Engineer: The target is a TfoX/Sxy family protein from Actinomycetes: MTPRADLIERLRALLADEPSTREVSVFGGRAFMVDDKMVVSVLKDGDLLVRVDAARHDELLRRPGATQAEMGAGRTMGPGWITVSAASIAGDGLSSWLDVALEHNRATTTRRA
The starting minibinder is: MSEFLKEAEKLARFVSRDAEKLSLKELLNLREEVRKFFEENEDEDDDAEGIFLYIIGRLENLIDEKEKEEQ

This is the structural model for those sequences.
């Protein structure tokens, strides 16, 4: 199993208890939506795109393997979008990043109500 | 560049420049239209991943900002 395929399976297992989870194929990548908003996306190169609270962006960038998300010729996605290297999420790091993403996702869902 | 990628690039420019003028309802509708557009063209160019994620990411930021203004 490729590292990318393994990451997708791990995310499916971690999100098994989130009934609103939906996956979207993204041209070799795989985006995971919860409550109709992106939580994470597995990129075709095996890295993870993570949506987080913009107020925590600078703090979270200090984590190992974290960089400002830039998509398509260096276009920045702005605060709250972080790319996490595949190496840094091989262990317990994945569930930690997913928890951060879900925390933000739930907060924005509550605000929308 | 395919016609799909040309249209995707137009969306990216619109989102980076003009989408902030849209209401929350219009931003939510646009997000759904973008998702459908890319889903219907899934078999297109490998470069579409980055453009899609850029557009969606910027729309999500704009939606968050509009929701804060309503509080």
């Amino acid at each position: 199993m490729t590292p990318r395929a393994d990451l997708i399976e791990r995310l499916r297992a971690l999100l098994a208890d989130e009934p609103s989870t939906r996956e979207v194929s993204v041209f070799g990548g795989r985006a995971f939506m919860v409550d109709d908003k992106m939580v994470v996306s597995v990129l075709k190169d095996g890295d993870l795109l993570v949506r987080v609270d913009a107020a925590r962006h600078d703090e979270l960038l200090r984590r190992p393997g974290a960089t400002q998300a830039e998509m398509g010729a260096g276009r920045t996605m702005g605060p709250g979008w972080i790319t996490v290297s595949a190496a840094s999420i091989a262990g317990d790091g994945l569930s930690s990043w997913l928890d951060v993403a879900l925390e933000h996702n739930r907060a924005t869902t509550t605000r929308r109500a | 560049m395919s016609e799909f990628l040309k249209e995707a690039e137009k969306l990216a420019r619109f989102v980076s420049r003009d989408a902030e003028k849209l209401s929350l309802k219009e931003l939510l509708n646009l997000r759904e239209e973008v998702r459908k557009f890319f889903e219907e063209n899934e078999d297109e160019d490998d470069d579409a991943e980055g453009i899609f994620l850029y557009i969606i990411g910027r729309l999500e930021n704009l939606i968050d900002e509009k929701e804060k203004e309503e509080q």

Analyst: Every structure and outcome here is a computed prediction, with no experimental confirmation.

Engineer: Do the binder swaps L53→Y and E60→L reduce its hold on the target?

Analyst: No, the predicted hold is about the same, so the starting design stays. Y53 keeps leucine's contacts with target M38, L49 and M71, reaches further and hydrogen-bonds to target S41. L60 trades packing against target K37, R51 and W81 for M38 contact and a backbone hydrogen bond to R51. Gains and losses may cancel.

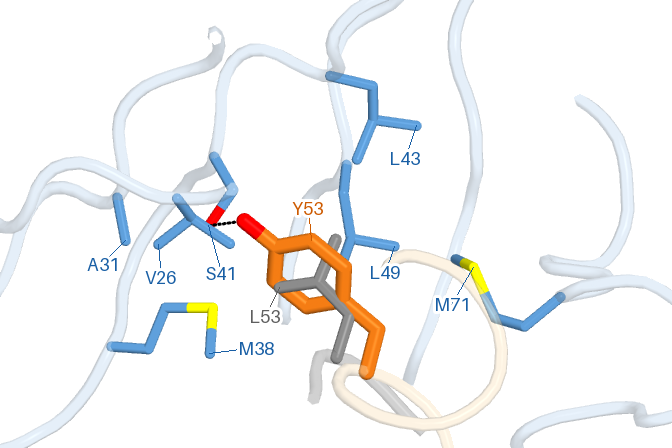
Binder L53→Y near target M38, S41, L49 and M71, with the old side chain gray, the new one orange and target residues blue. Dashes in these pictures mark polar contacts in a single prediction; a bond that most other predictions lack is treated as absent in the text.

Engineer: Is the variant with I51→Y and E60→I worse at binding than the start?

Analyst: No, it is predicted to be better and becomes the best design so far. I51 only grazes target R75, whereas Y51 rests against target M71. I60 keeps target K37 and exchanges R51 and W81 for M33. Nonpolar contact with the methionines may help, but the binder also shifts, and neither swap can be credited alone.

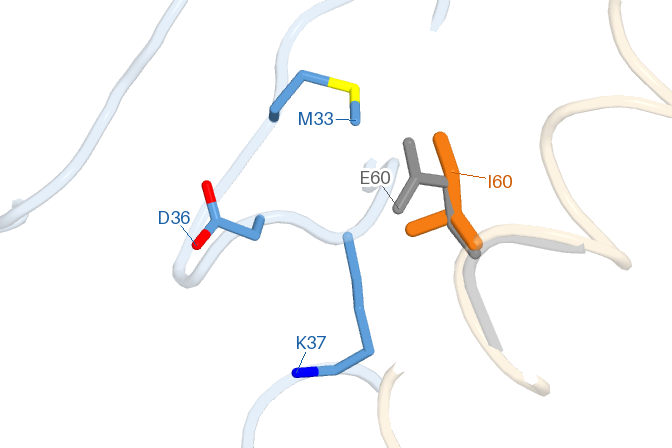
Binder E60→I near target M33, D36 and K37, with the old binder overlaid on the new pose.

Engineer: Does adding D46→P, A48→G and I60→D raise, lower or preserve binding?

Analyst: It raises predicted binding, and all three carry forward. P46 replaces a salt bridge to target K44 with a backbone hydrogen bond, while G48, like alanine, just brushes target F27. D60 stays against target K37 and hydrogen-bonds to the M38 backbone, which isoleucine's side chain cannot do. The pose moves again, and the individual contributions are unclear.

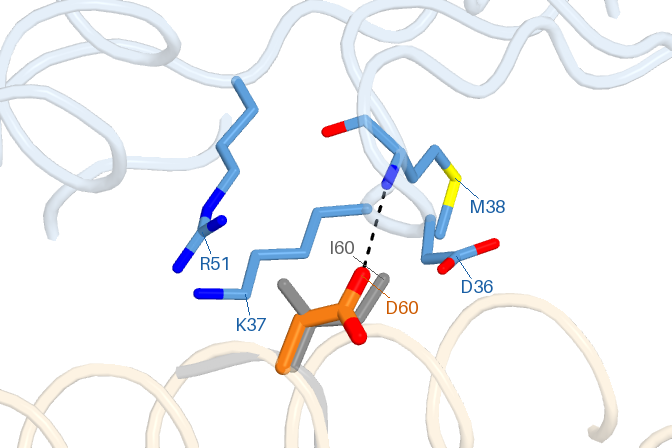
Binder I60→D near target K37, M38 and R51, with the old binder overlaid on the new pose.

Engineer: In the model, do E42→F, G57→R and D64→S tighten or loosen the complex?

Analyst: They loosen the modelled complex greatly and are dropped. Beforehand, E42 hydrogen-bonds to target S25, G57 lies near target M38, M77 and W81, and D64 forms salt bridges with target K37 and R51. Removing both acids or crowding in an arginine could be responsible, but the variant cannot be placed reliably, so its contacts are unknown.

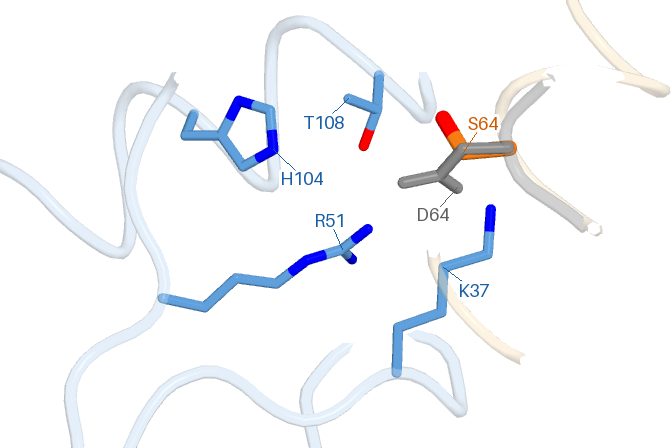
Binder D64→S near target K37, R51 and T108, with the variant overlaid on the earlier pose.

Engineer: Relative to the best design so far, would F38→D, N41→H and D64→E be expected to raise or lower binding?

Analyst: Lower it, most likely by a lot, so none is kept. D38 gives up aromatic packing with target F27 for a bond to its backbone and contact with target V26, while H41 settles against F27. E64 keeps the salt bridge to target R51 but loses K37. Both the missing ring and the missing bridge may matter.

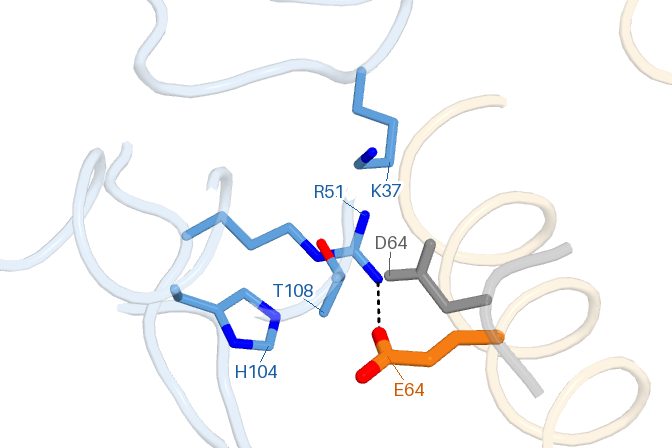
Binder D64→E near target K37, R51, H104 and T108.

Engineer: Do E20→D, E49→Y and I56→V weaken the binder's hold?

Analyst: No, the predicted hold is essentially unaffected, and the swaps are not adopted. Binder position 20 has no lasting target contact, and V56 meets target M38 as isoleucine does. Y49 loses glutamate's links to target K44 but hydrogen-bonds to the target backbone at R30 and V42, plausibly an even trade.

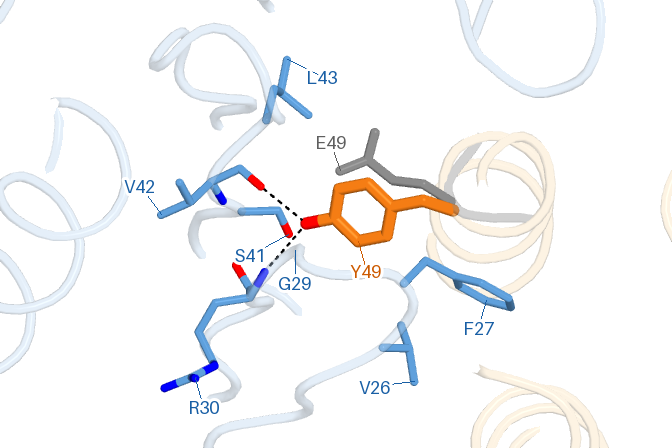
Binder E49→Y near target V26, F27, R30, V42 and L43.

Engineer: Is the variant with G50→K and D60→S worse than the best design so far?

Analyst: Yes, it is predicted to be far worse and is set aside. G50 shares a backbone hydrogen bond with target G72. Lysine loses it, lying instead against target L43, M71 and M77 and bonding to the E70 backbone. S60 loses the bond to target M38, and the binder shifts. The new packing apparently cannot compensate.

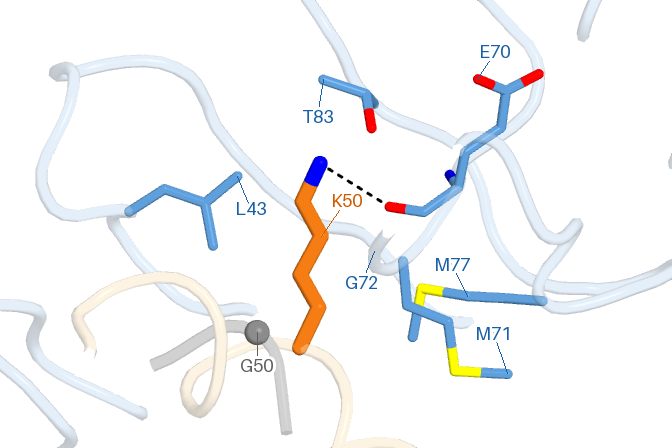
Binder G50→K near target L43, E70, M71, G72 and M77.

Engineer: Tell me whether E42→K alone raises, lowers or preserves binding.

Analyst: It lowers predicted binding sharply, so glutamate stays. E42 touches target S25 and F27 and hydrogen-bonds to S25, whereas lysine retains only F27. The pose shifts, and binder R31 loses target D36. Lysine's charged tip cannot accept a hydrogen bond from serine, which suggests the acid helps hold the second helix in place.

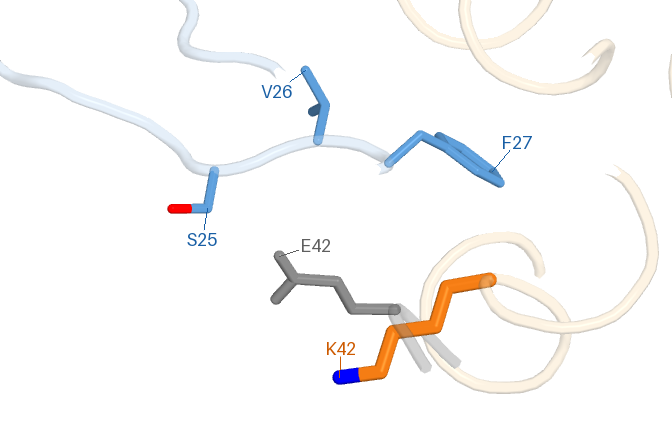
Binder E42→K near target S25, V26 and F27.

Engineer: Does D64→E by itself tighten or loosen the modelled complex?

Analyst: It loosens the modelled complex, so aspartate stays. D64 pairs with both target K37 and R51, while E64 keeps target R51 and T108 but loses K37. The charge is identical, so the extra methylene probably carries the carboxylate beyond the spot where it can serve both partners.

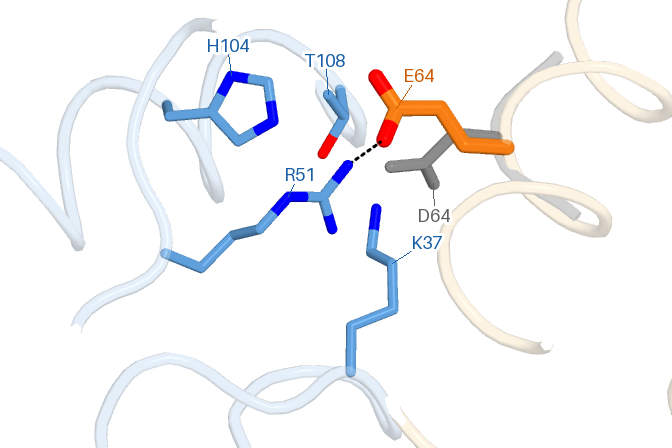
Binder D64→E beside target K37, R51, H104 and T108.

Engineer: Would Y51→E be expected to raise or lower binding?

Analyst: Lower it, most likely, and tyrosine is retained. Y51 lies against target G72, whereas E51 forms a salt bridge with target R75. Meanwhile, binder E9 loses its own bridge to R75, and binder G50 loses its bond to G72. The new charge pair seems merely to replace an existing one while disturbing the fit along this loop.

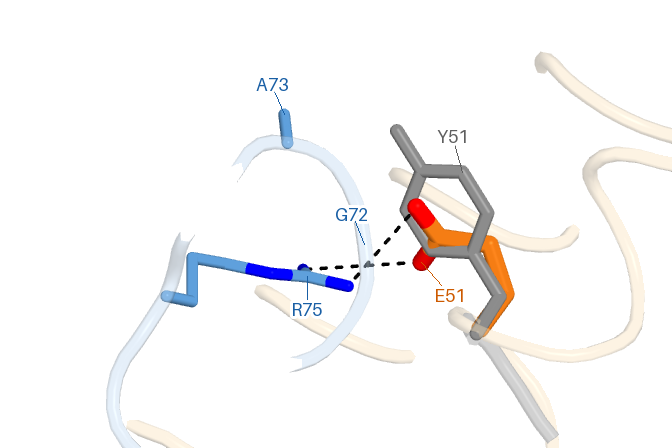
Binder Y51→E near target G72, A73 and R75.

Engineer: Does G50→I reduce how well the binder holds on?

Analyst: Yes, the predicted hold is greatly reduced, so glycine stays. Isoleucine contacts target M71 and M77, but the backbone bond to target G72 disappears, as it does with lysine. A charged and a nonpolar residue both break that bond, suggesting that bulk keeps the two backbones apart.

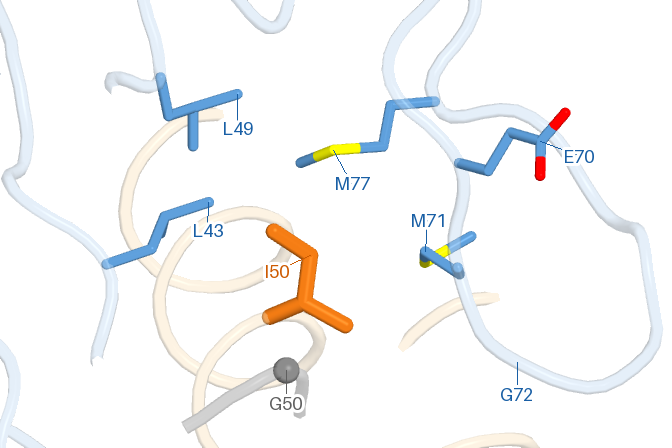
Binder G50→I near target L43, M71, G72 and M77.

Engineer: Is the R35→E variant worse at binding than the best design so far?

Analyst: No, it is predicted to be better, and the swap carries forward. R35 hydrogen-bonds to the backbone of target D36, whereas E35 forms a salt bridge with target R22. Matching that positive charge probably explains the gain, even though binder R31 now sits near R22 too. Binder D60 also gains a backbone hydrogen bond to target R51.

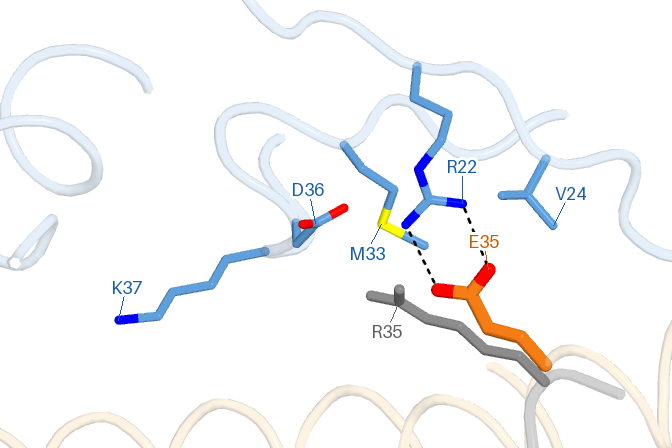
Binder R35→E near target R22, V24 and D36.

Engineer: Do R13→D, F52→Y and R58→M raise, lower or preserve binding?

Analyst: They lower predicted binding and are discarded. D13 gains a salt bridge to target R75, and M58 reaches target W81. However, F52 sits against target V24, V26 and M33, while Y52 meets V26 and F27. Binder E35 and E49 also lose their salt bridges. The hydroxyl may suit that nonpolar patch poorly, though this variant does not isolate it.

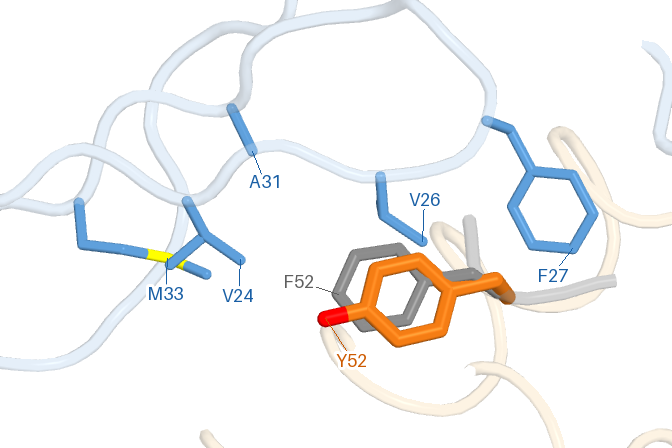
Binder F52→Y near target V24, V26, F27 and M33.

Engineer: In the model, do N29→E, E42→K and R58→M tighten or loosen the complex?

Analyst: They loosen the modelled complex severely, and none is kept. The binder adopts a different pose, with M58 against target M71, M77 and W81. Binder position 29 has no stable contact either way, and K42 loses target S25 and F27. Given its effect alone, E42→K is the likeliest cause.

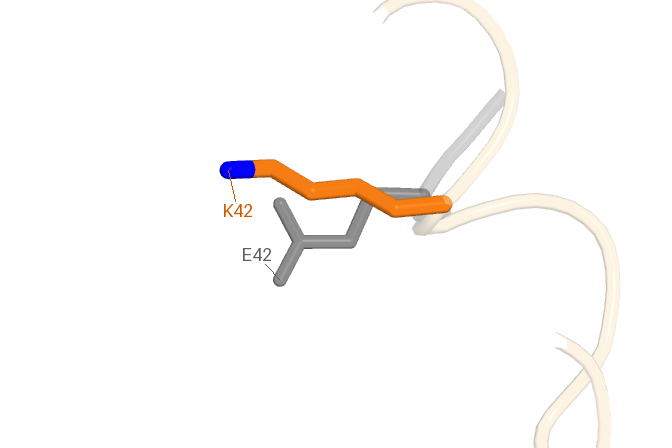
Binder E42→K, with the old binder overlaid on the new pose and no target residue near enough to draw.

Engineer: Would E9→D, R31→Y and E39→L be expected to raise or lower binding?

Analyst: Lower it, most likely, so they are left out. D9 preserves the salt bridge to target R75. Y31 removes a positive charge near target R22 but forfeits the bond to the D36 backbone. L39 newly contacts target V26, while binder E49 loses V26 and binder E42 loses target S25. Those losses may outweigh the relief of repulsion.

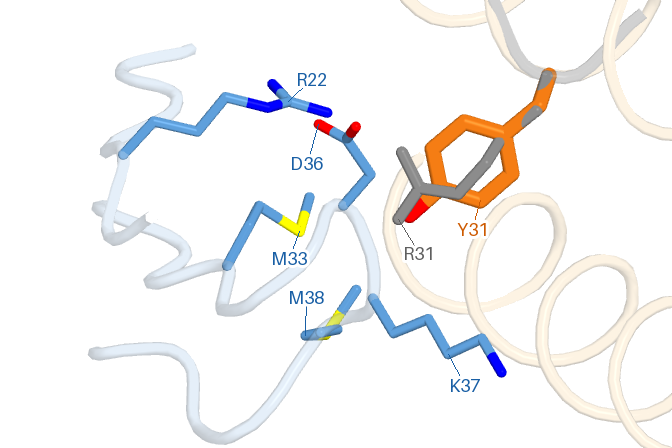
Binder R31→Y near target R22, M33, D36 and K37.

Engineer: Does R58→M on its own weaken the hold?

Analyst: No, the predicted hold is about the same, and arginine stays. R58 has no persistent target partner, while methionine lies against target M77 and W81. The contacts do not explain why this added packing brings no benefit.

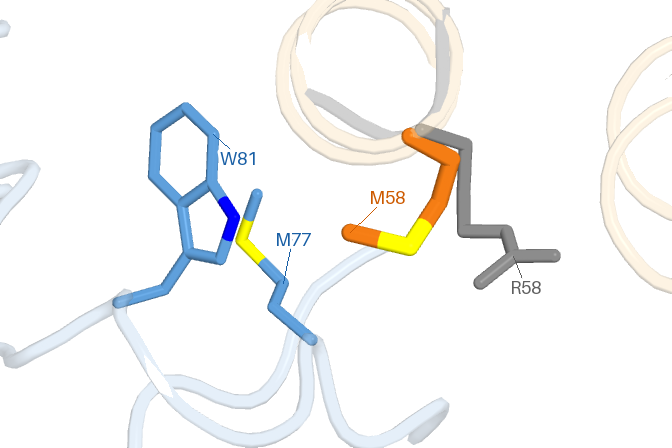
Binder R58→M near target M77 and W81.

Engineer: Is the D64→A variant worse than the best design so far?

Analyst: Yes, its predicted binding is worse, so aspartate remains. Alanine only skims target K37, losing the salt bridges to K37 and R51 and the contact with target T108. The pose shifts, separating binder E35 from target R22 and breaking binder E42's bond to target S25. Together with D64→E, this suggests both charge and length matter.

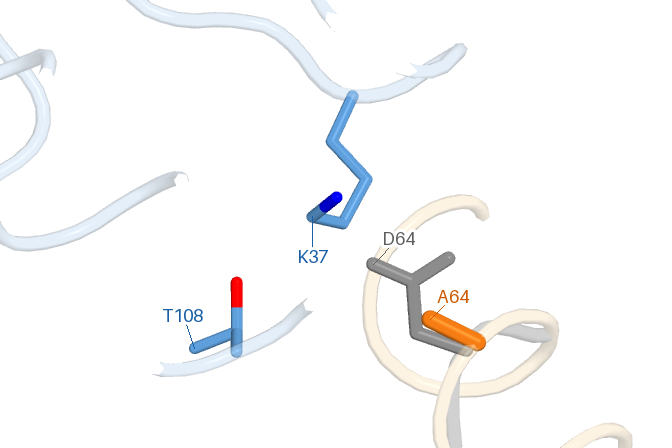
Binder D64→A near target K37 and T108, with the old binder overlaid on the new pose.

Engineer: Which design is best overall?

Analyst: The one carrying R35→E, D46→P, A48→G, I51→Y and E60→D, the last by way of isoleucine. It is predicted to bind far better than the start, and its interface is modelled with confidence. Its sequence is: MSEFLKEAEKLARFVSRDAEKLSLKELLNLREEVEKFFEENEDEDPDGEGYFLYIIGRLDNLIDEKEKEEQ

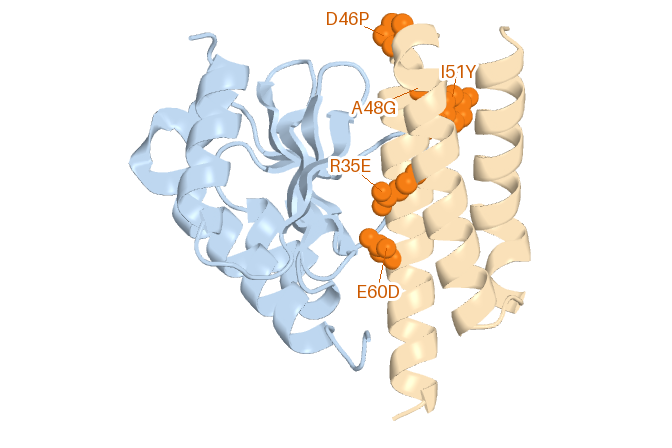
The whole final complex, with the target pale blue, the binder pale orange and side chains that differ from the start as orange spheres.

Engineer: What does this target want from a binder?

Analyst: The predictions favor precisely placed acids around a nonpolar centre. Single swaps support glutamate at binder position 35 for target R22, glutamate at 42 for target S25, and the shorter aspartate at 64 for target K37 and R51 together. Beside target G72, they favor glycine at binder position 50 and tyrosine over glutamate at 51.

Other preferences rest on modelled contacts and combined swaps, so they are less certain. Binder F38 covers target F27, binder F52 covers target V24, V26 and M33, and binder L53 and I56 meet target M38. Around them, binder E49 pairs with target K44, and binder D60 bonds to the target's M38 backbone.

The predictions argue against bulk at binder position 50, lysine at 42, and lengthening or removing the acid at 64. They give little reason to add contacts for their own sake, especially where these displace an existing hydrogen bond or salt bridge.